Antibody mutations against TnpV, followed step by step

The target is TnpV, a transposon-encoded protein from Eubacterium, and the sequence used here may be only one of its domains.

Target sequence: MNITYSQQGDYLLPDLTVPEEMPMPQGRYASLRKTYLMQHHYGLYLNLLTQGKLNAHLTEIQETASRRMAQIIRQMMEIEDVSETLKANNPMKWTGLVNNIQRGAEEQILQELIYN

The binder is an antibody Fv, a heavy and a light variable domain. Its residues are numbered sequentially along each chain, not by an antibody numbering scheme.

Starting binder: VH: QVQLQQSDAELVKPGASVKISCKASGYTFANDTIHWVKQKPEQGLEWIGYIELDDGSTKYNEKFKGKATLTADKSSSTAYMQLNSLTSEDSAVYFCKMDGLGYWGQGTTLTVSS VL: DIVMTQSQKFMSTSLGNRVSVTCKASQNVKNYLAWFQQKPGQSPKTLIYSASKRASGVPDRFTGSGSGTDFTLTINNVQSEDLAEYFCQQDETTPLTFGGGTKLEIK

A model of the two together, with the target as the first chain:
Amino acid sequence: MNITYSQQGDYLLPDLTVPEEMPMPQGRYASLRKTYLMQHHYGLYLNLLTQGKLNAHLTEIQETASRRMAQIIRQMMEIEDVSETLKANNPMKWTGLVNNIQRGAEEQILQELIYN
Amino acid sequence: QVQLQQSDAELVKPGASVKISCKASGYTFANDTIHWVKQKPEQGLEWIGYIELDDGSTKYNEKFKGKATLTADKSSSTAYMQLNSLTSEDSAVYFCKMDGLGYWGQGTTLTVSS
Amino acid sequence: DIVMTQSQKFMSTSLGNRVSVTCKASQNVKNYLAWFQQKPGQSPKTLIYSASKRASGVPDRFTGSGSGTDFTLTINNVQSEDLAEYFCQQDETTPLTFGGGTKLEIK
Repeated sequence: MNITYSQQGDYLLPDLTVPEEMPMPQGRYASLRKTYLMQHHYGLYLNLLTQGKLNAHLTEIQETASRRMAQIIRQMMEIEDVSETLKANNPMKWTGLVNNIQRGAEEQILQELIYN
Repeated sequence: QVQLQQSDAELVKPGASVKISCKASGYTFANDTIHWVKQKPEQGLEWIGYIELDDGSTKYNEKFKGKATLTADKSSSTAYMQLNSLTSEDSAVYFCKMDGLGYWGQGTTLTVSS
Repeated sequence: DIVMTQSQKFMSTSLGNRVSVTCKASQNVKNYLAWFQQKPGQSPKTLIYSASKRASGVPDRFTGSGSGTDFTLTINNVQSEDLAEYFCQQDETTPLTFGGGTKLEIK
């Protein structure tokens, strides 16, 4: 294990690296979750990192968030009757509904999975 | 309206492999997730795993890793489940299911008999 | 793994009555709970998703309630076609898990 330090804001923090069983996940929600833990729950971040469980946690977050986003959007589109027919007949209403649905779904996912 | 059509029932010998298909049709969203579920007579339902039709990503129940392999053909909107090294414990009805609103396939009965 | 428990394996009732099927989760699953109906020889049919939302085409005599760990499916004015097995399922955490089922008999 190598211990080096890097600047984060006004603080010099140790760069803690330990062997991980899983690769670092790629994706927006994994990145947001990692940043949130480092900034607001540093103790939990270190516990996950030193136990070799950080990348597994971030992977689970990314997979769950992505699936939940698609799930909520699909459900809300059926409720709001968002269809190809609506897109053809009233593209402005269609765009407004889609944007609202996507925004609402992401707000829920951020609150439930990312920022807690 | 979304429909899931599964392949026909299979009668196979122990040690063989089988591949069950699940074709999605109707209105589909950009990211369709297909779950696979096992049901034995007089027993509950067991979740096997899911596959994302758009990129082939999978998640498995640990109990079924090595037993089941999930694949997909995006161009035909078809998910597949291969079951290997079949034993009588694999005799069951297998369902595919669309994530979210919960549309179910009709089921595929697998009988493993010597 | 989250264990889903349906404590009653069998229930018997008469036409027109109200029955309640319960489901308990071993940990908080928020509202990520679905109810399925399976008639003999058929595939499951989704009745309720998100704990309380009826799926398309499901009669309003089926209602879901609860959140967290305790959930209830209520069937009002039971009809003969409600002869089936009812399962709950949590969708909060993988592996997704099902309750053991409750078989409803109509006297």

The site lies mostly on target helices and is rich in charge. Arg67, Arg68 and Arg74 supply positive charge, while Glu60, Glu63, Glu78, Glu84 and Glu112 supply negative charge. Between them sit polar Ser66, Gln71 and Gln75, and nonpolar Ala70, Met77 and Trp94. A loop adds Val82 and Ser83. In the starting model, heavy Lys59 forms a salt bridge with target Glu63, heavy Asp99 hydrogen-bonds to Gln71, and light Asp91 forms salt bridges with Arg67 and Arg68.

All structures here are modelled, and whether a mutation strengthens, weakens or preserves binding is judged by computation, not measured. Each step is compared with the reference, meaning the best design up to that point.

Should the binder carry heavy Gly100Ser and Leu101Phe, its affinity for the target is predicted to fall. Both residues sit in CDR-H3. Gly100 makes only slight contact with the target, whereas Ser100 hydrogen-bonds to Arg74 and rests against it. Leu101 lies against Gln75 and Glu78, and Phe101 adds Arg74. The visible contacts grow, so they do not explain the decline; the added bulk may carry a cost they don't show. The starting binder stays the reference.

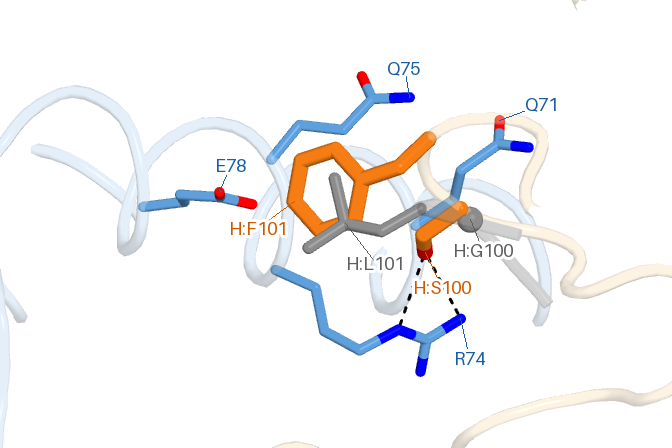
Heavy Leu101Phe and Gly100Ser near target Gln71, Arg74, Gln75 and Glu78, with old side chains in gray, new ones in orange and target residues in blue. Dashes in these pictures mark polar contacts in a single prediction; a bond that most other predictions lack is treated as absent in the text.

Binding to the target after heavy Phe29Tyr and Lys59Tyr: much reduced, tentatively, by prediction. Phe29, in CDR-H1, packs against Arg74 and Met77; Lys59, in CDR-H2, holds its salt bridge with Glu63. With both changed, the model gives no pose reliable enough to read. Tyrosine has no positive charge with which to answer Glu63, which may contribute, but the step cannot separate the two mutations. The reference is unchanged.

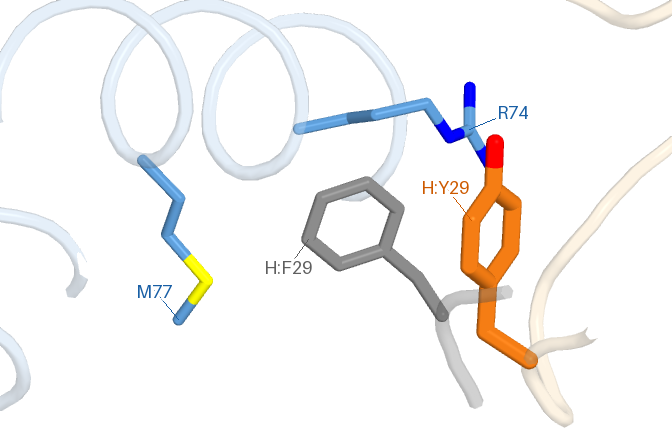
Heavy Phe29Tyr, laid onto the earlier design's pose, near target Arg74 and Met77.

Light Tyr32Asn and Ser50Asp leave the binder's predicted hold on the target looser than the reference's. Tyr32, in CDR-L1, lies against Arg68 and Glu112 and hydrogen-bonds to Glu112. Asn32 keeps only a faint contact with Arg68. Position 50, in CDR-L2, grazes Gln75 before and after. Light Glu92 gains a salt bridge with Arg68, yet the prediction still falls. The likeliest reason is that asparagine is too small to replace the broad tyrosine ring, though Ser50Asp may share the blame. Neither mutation is kept.

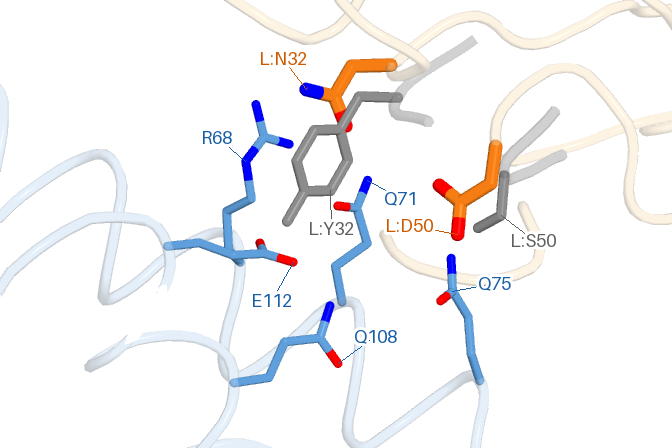
Light Tyr32Asn and Ser50Asp near target Arg68, Gln71, Gln75, Gln108 and Glu112.

Affinity annotation (heavy Tyr50Ile and Gly100Tyr): a large predicted decline from the reference. Tyr50, in CDR-H2, packs on Arg67, and Gly100 lightly touches Gln71, Arg74 and Gln75. No dependable pose emerges for the pair, so the new contacts are unknown. A bulky tyrosine where glycine had been may crowd the helix, but losing Tyr50 could matter too. The reference stands.

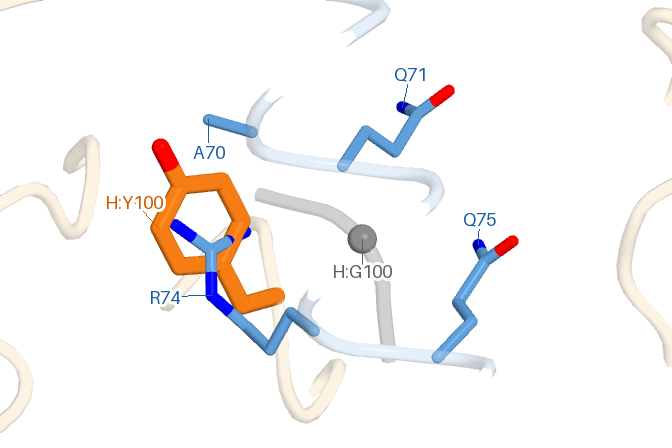
Heavy Gly100Tyr, laid onto the earlier design's pose, near target Ala70, Gln71, Arg74 and Gln75.

Should the binder carry heavy Phe29Leu and Glu52Ile, its affinity for the target is predicted to rise. Leu29 keeps the packing of Phe29 on Arg74 and Met77. In CDR-H2, Glu52 only brushes Arg67, and Ile52 only brushes Ser66. These contacts hardly account for the gain, and the credit cannot be divided. Leucine does at least preserve the nonpolar character that suits Met77. Both mutations are carried forward in a new reference.

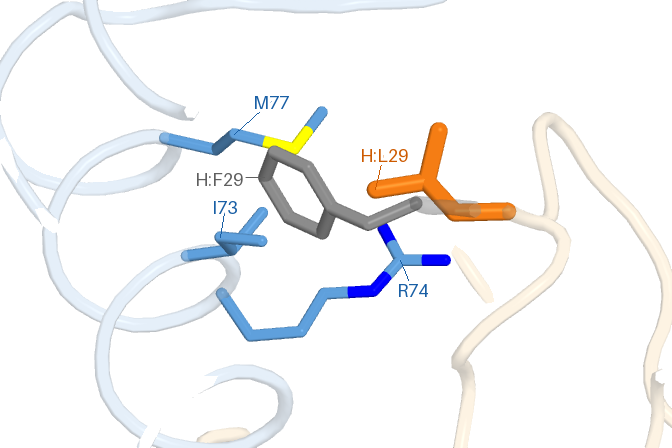
Heavy Phe29Leu near target Ile73, Arg74 and Met77, with the old binder laid onto the new pose.

Binding to the target after heavy Tyr27Met and Thr33His: improved, tentatively, by prediction. Both positions are in CDR-H1. The backbone of residue 27 keeps its hydrogen bonds to Arg74 and Glu84, while the Met27 side chain gives up Val82 and gains Trp94. Thr33 scarcely meets Ala70; His33 packs against Ser66, Arg67 and Ala70. Nearby, heavy Tyr50 turns to Glu63, heavy Lys59 loses its salt bridge there, and light Glu92 pairs with Arg68. The larger histidine probably fills space that threonine leaves open, but the two mutations share the credit. Both join the reference.

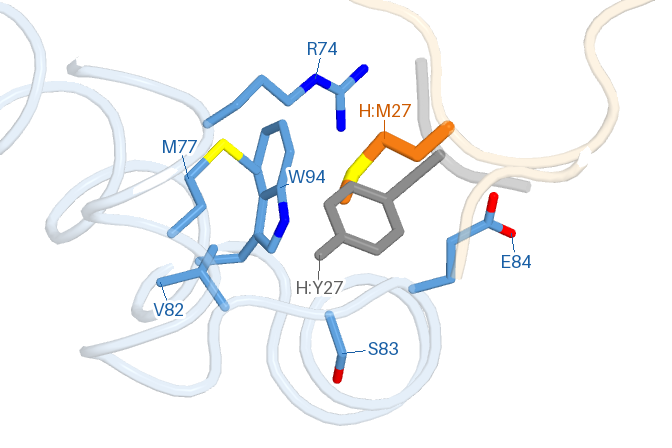
Heavy Tyr27Met near target Arg74, Met77, Val82, Ser83, Glu84 and Trp94.

Heavy Asp32Lys and Asp99Leu leave the binder's predicted hold on the target much looser than the reference's. In the reference, Asp32 of CDR-H1 forms a salt bridge with Arg74, and Asp99 of CDR-H3 packs on Gln71 and hydrogen-bonds to it. The altered binder has no pose firm enough to interpret. Lysine would set positive charge against Arg74, a plausible source of repulsion, though Asp99Leu also removes a polar partner for Gln71. Both aspartates remain.

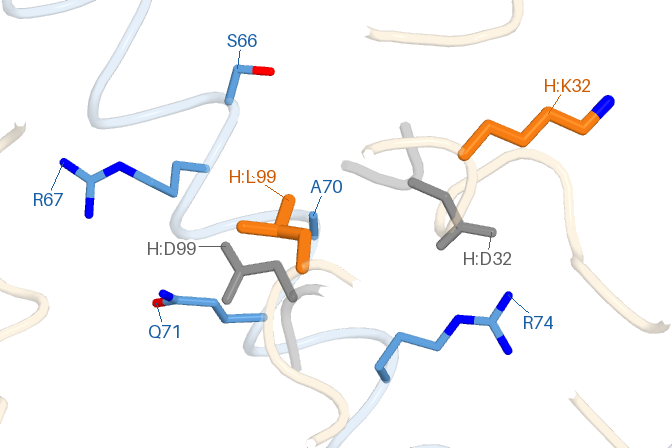
Heavy Asp99Leu and Asp32Lys, laid onto the earlier design's pose, near target Ser66, Arg67, Ala70, Gln71 and Arg74.

Affinity annotation (light Ser56Gly): no predicted departure from the reference. Ser56, in CDR-L2, packs on Glu78 and hydrogen-bonds to it. Gly56 has no side chain to do either and only grazes that residue. This contact therefore seems to contribute little overall. With nothing gained, Ser56 stays in the reference.

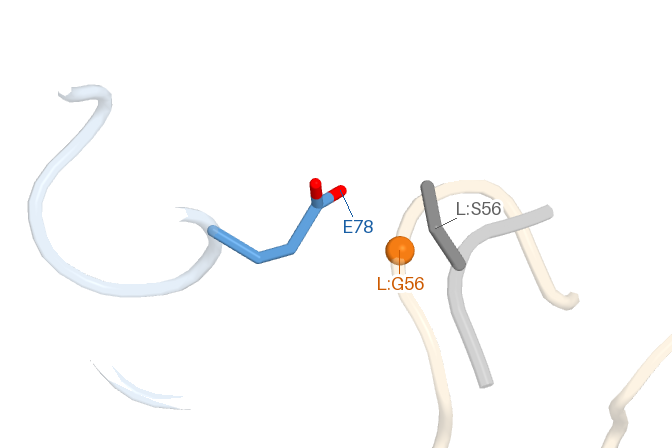
Light Ser56Gly near target Glu78.

Should the binder carry heavy Asp99Glu, its affinity for the target is predicted to rise. Asp99 contacts Gln71 alone. Glu99 keeps the hydrogen bond to Gln71 and also packs against Arg67 and Ala70. Around it, heavy Tyr50 moves from Glu63 back to Arg67, and heavy Lys59 recovers its salt bridge with Glu63, while heavy Leu29 gives up Met77. A longer side chain that keeps its negative charge probably reaches more of this surface and suits nearby Arg67. As the only mutation in the step, Asp99Glu earns the credit itself, and it enters the reference.

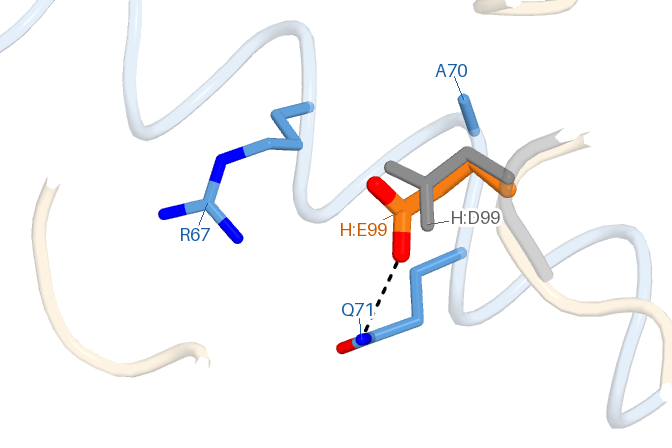
Heavy Asp99Glu near target Arg67, Ala70 and Gln71.

Binding to the target after heavy Met27Phe and Lys59Arg: unchanged, tentatively, by prediction. Phe27 keeps the backbone hydrogen bonds to Arg74 and Glu84 and the packing on Trp94, but trades side-chain contact with Glu84 for Lys87. Arg59 forms its salt bridge with Glu60 instead of Glu63, while still packing on Glu63. Each mutation preserves the chemical type, nonpolar for nonpolar and positive for positive, which may be why the result holds. The reference keeps Met27 and Lys59.

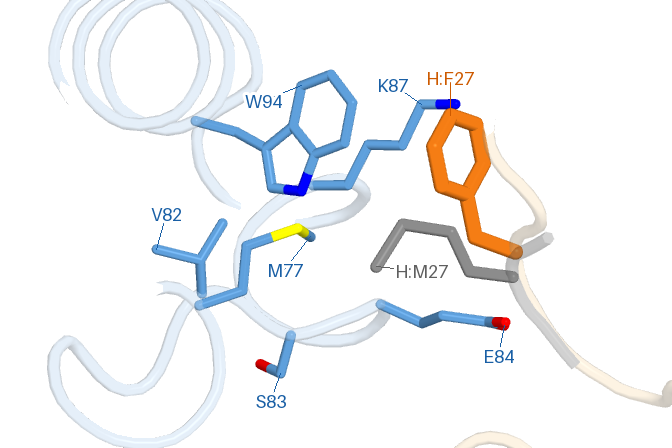
Heavy Met27Phe near target Met77, Val82, Ser83, Glu84, Lys87 and Trp94.

Heavy Asp32Glu and Glu99Arg leave the binder's predicted hold on the target much looser than the reference's. Asp32 pairs with Arg74, and Glu99 contacts Arg67, Ala70 and Gln71. The model cannot place the changed binder with confidence. Arg99 would bring positive charge towards Arg67, so repulsion is a reasonable guess. Glu32 keeps its charge but is longer, and its share is unclear. Neither mutation is adopted.

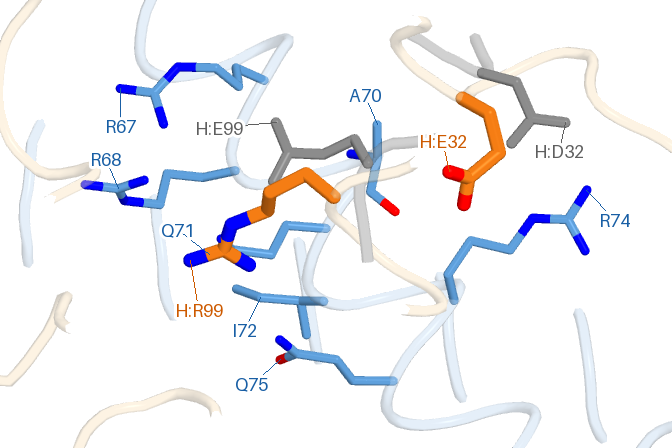
Heavy Glu99Arg and Asp32Glu, laid onto the earlier design's pose, near target Arg67, Arg68, Ala70, Gln71, Ile72, Arg74 and Gln75.

Affinity annotation (heavy Asn31Asp): no predicted departure from the reference. The Asn31 side chain, in CDR-H1, hydrogen-bonds to both the backbone and the side chain of Ser66. Asp31 loses these bonds and only skims Ala70. Heavy His33 also leaves Ser66, while heavy Leu29 regains Met77. The Ser66 bonds seem to add little net strength, perhaps because the regained packing offsets them. Asn31 stays.

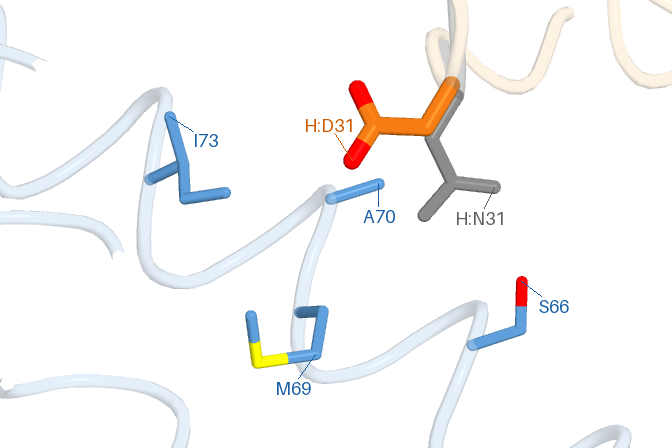
Heavy Asn31Asp near target Ser66, Met69, Ala70 and Ile73.

Should the binder carry heavy Asp32Glu and Tyr50Leu, its affinity for the target is predicted to fall sharply. Glu32 still forms the salt bridge with Arg74, but Leu50 barely meets Arg67, where Tyr50 had packed. Heavy Met27 loses its backbone hydrogen bond to Glu84 and its packing on Trp94, and heavy Asn31 loses its bond to the Ser66 backbone. New contacts from heavy Leu29, His33 and Leu101 do not rescue the prediction. The longer acid may disturb the rest of CDR-H1, but the pair leaves this unproven. The reference does not change.

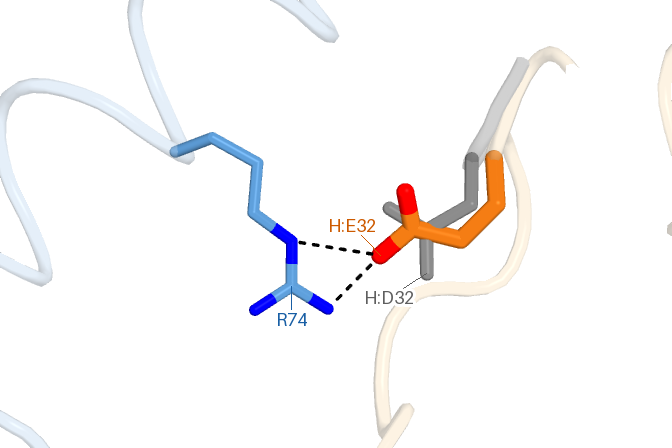
Heavy Asp32Glu near target Arg74.

Binding to the target after heavy Tyr50Leu and Leu101Ile: unchanged, tentatively, by prediction. Leu50 again has little contact with Arg67, while Ile101 packs on Arg74 just as Leu101 does. Leucine and isoleucine are alike in size and polarity, which fits the steady result at 101. Tyr50Leu is evidently tolerable in this pairing, which shifts suspicion for the previous decline towards Glu32 without settling it. The reference retains Tyr50 and Leu101.

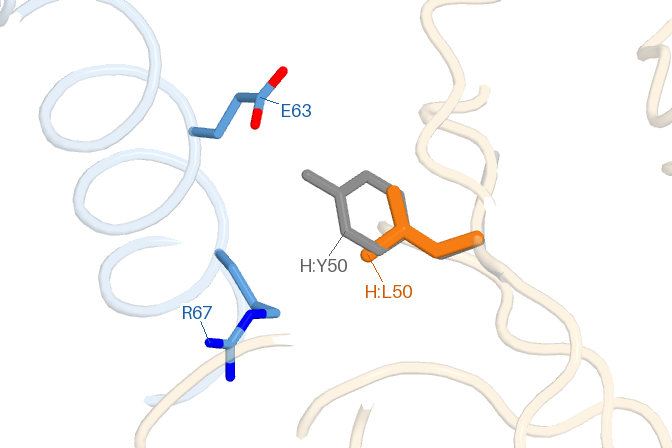
Heavy Tyr50Leu near target Glu63 and Arg67.

Heavy Met27Leu and Gly100Arg leave the binder's predicted hold on the target much looser than the reference's. Met27 packs on Glu84 and Trp94, and Gly100 sits lightly beside Gln71, Arg74 and Gln75. Once more there is no trustworthy pose to compare. Arg100 would add both bulk and positive charge near Arg74, making it the likelier problem, but Met27Leu is not cleared. Both are set aside.

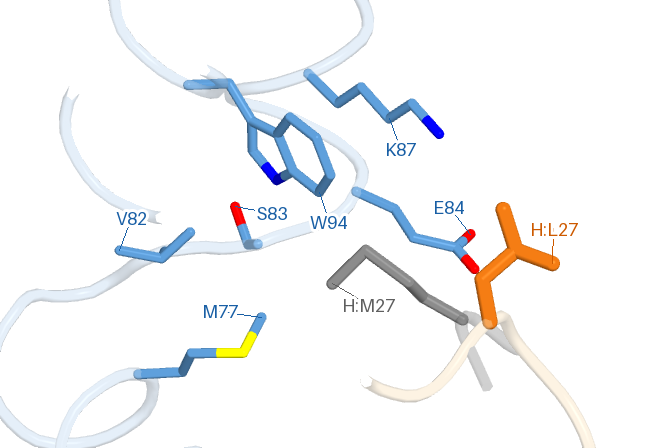
Heavy Met27Leu, laid onto the earlier design's pose, near target Met77, Val82, Ser83, Glu84, Lys87 and Trp94.

Affinity annotation (heavy Asp32Tyr): a large predicted decline from the reference. Asp32 holds the salt bridge with Arg74, and the Tyr32 variant yields no pose that can be relied on. Tyrosine is bulkier and lacks the negative charge that Arg74 favors. Here the mutation stands alone, so the loss belongs to position 32. Asp32 remains.

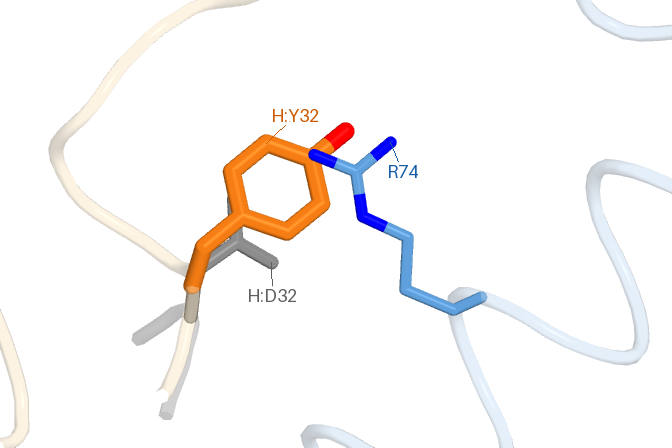
Heavy Asp32Tyr, laid onto the earlier design's pose, near target Arg74.

Should the binder carry heavy Gly26Tyr and Leu29Phe, its affinity for the target is predicted to hold steady. Tyr26, in CDR-H1, touches Glu84 as faintly as Gly26 does. Phe29 packs on Arg74 and adds Met77 and Trp94. On the light chain, Tyr32 loses its packing on Glu112 and Ser56 its hydrogen bond to Glu78, so gains and losses may cancel. The reference keeps Gly26 and Leu29.

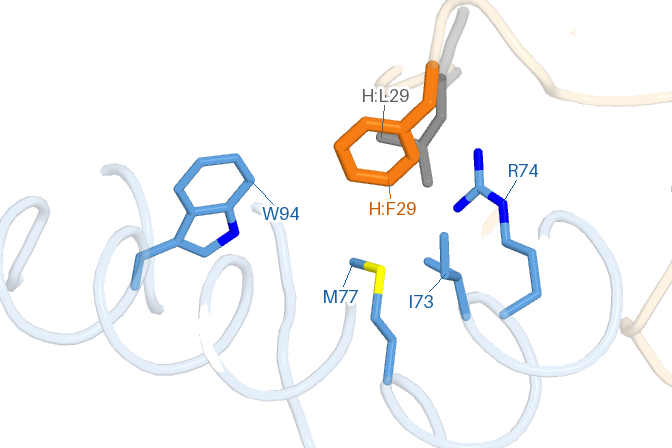
Heavy Leu29Phe near target Ile73, Arg74, Met77 and Trp94.

The best design overall therefore carries heavy Tyr27Met, Phe29Leu, Thr33His, Glu52Ile and Asp99Glu, with the light chain unaltered. Its binding is predicted to be far stronger than the starting binder's, and its modelled interface is confident.

Final binder: VH: QVQLQQSDAELVKPGASVKISCKASGMTLANDHIHWVKQKPEQGLEWIGYIILDDGSTKYNEKFKGKATLTADKSSSTAYMQLNSLTSEDSAVYFCKMEGLGYWGQGTTLTVSS VL: DIVMTQSQKFMSTSLGNRVSVTCKASQNVKNYLAWFQQKPGQSPKTLIYSASKRASGVPDRFTGSGSGTDFTLTINNVQSEDLAEYFCQQDETTPLTFGGGTKLEIK

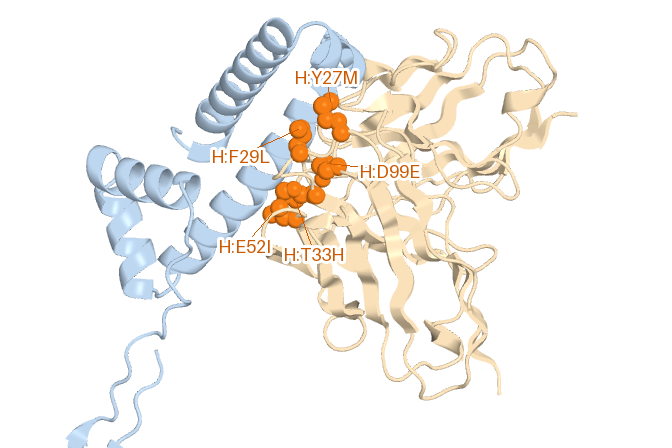
The whole final complex, with the target in pale blue, the binder in pale orange and the side chains that differ from the start as orange spheres.

What the predictions favor, above all, is negative charge facing the target's arginines. Heavy position 32 wants aspartate beside Arg74: tyrosine alone is predicted to be very costly, and lysine and glutamate appear only in pairs that fall sharply. Heavy position 99 wants an acid, with glutamate ahead of aspartate; leucine and arginine there also belong to sharply declining pairs. Heavy position 59 suits a positive side chain facing Glu60 and Glu63, since arginine is tolerated in its pair, while tyrosine occurs in a poor one.

Heavy positions 27 and 29 favor nonpolar side chains near Met77 and Trp94. Methionine or phenylalanine serves at 27, with leucine unresolved, and leucine or phenylalanine serves at 29, where tyrosine is doubtful. Histidine at 33 and isoleucine at 52 come with gains, but each shares the credit with a partner. Light Tyr32 looks worth keeping for Arg68 and Glu112.

Heavy Gly100 is best left small, because serine, tyrosine and arginine all appear in declining pairs, though none was tested alone. Heavy Leu101 accepts isoleucine, while phenylalanine is suspect. Heavy Asn31 and light Ser56 can each lose their hydrogen bonds without a predicted penalty, and heavy Tyr50 tolerates leucine in one pairing but not in another. The main things to avoid are positive charge facing Arg67 or Arg74 and extra bulk at heavy position 100. A visible contact, by itself, is no promise of stronger predicted binding.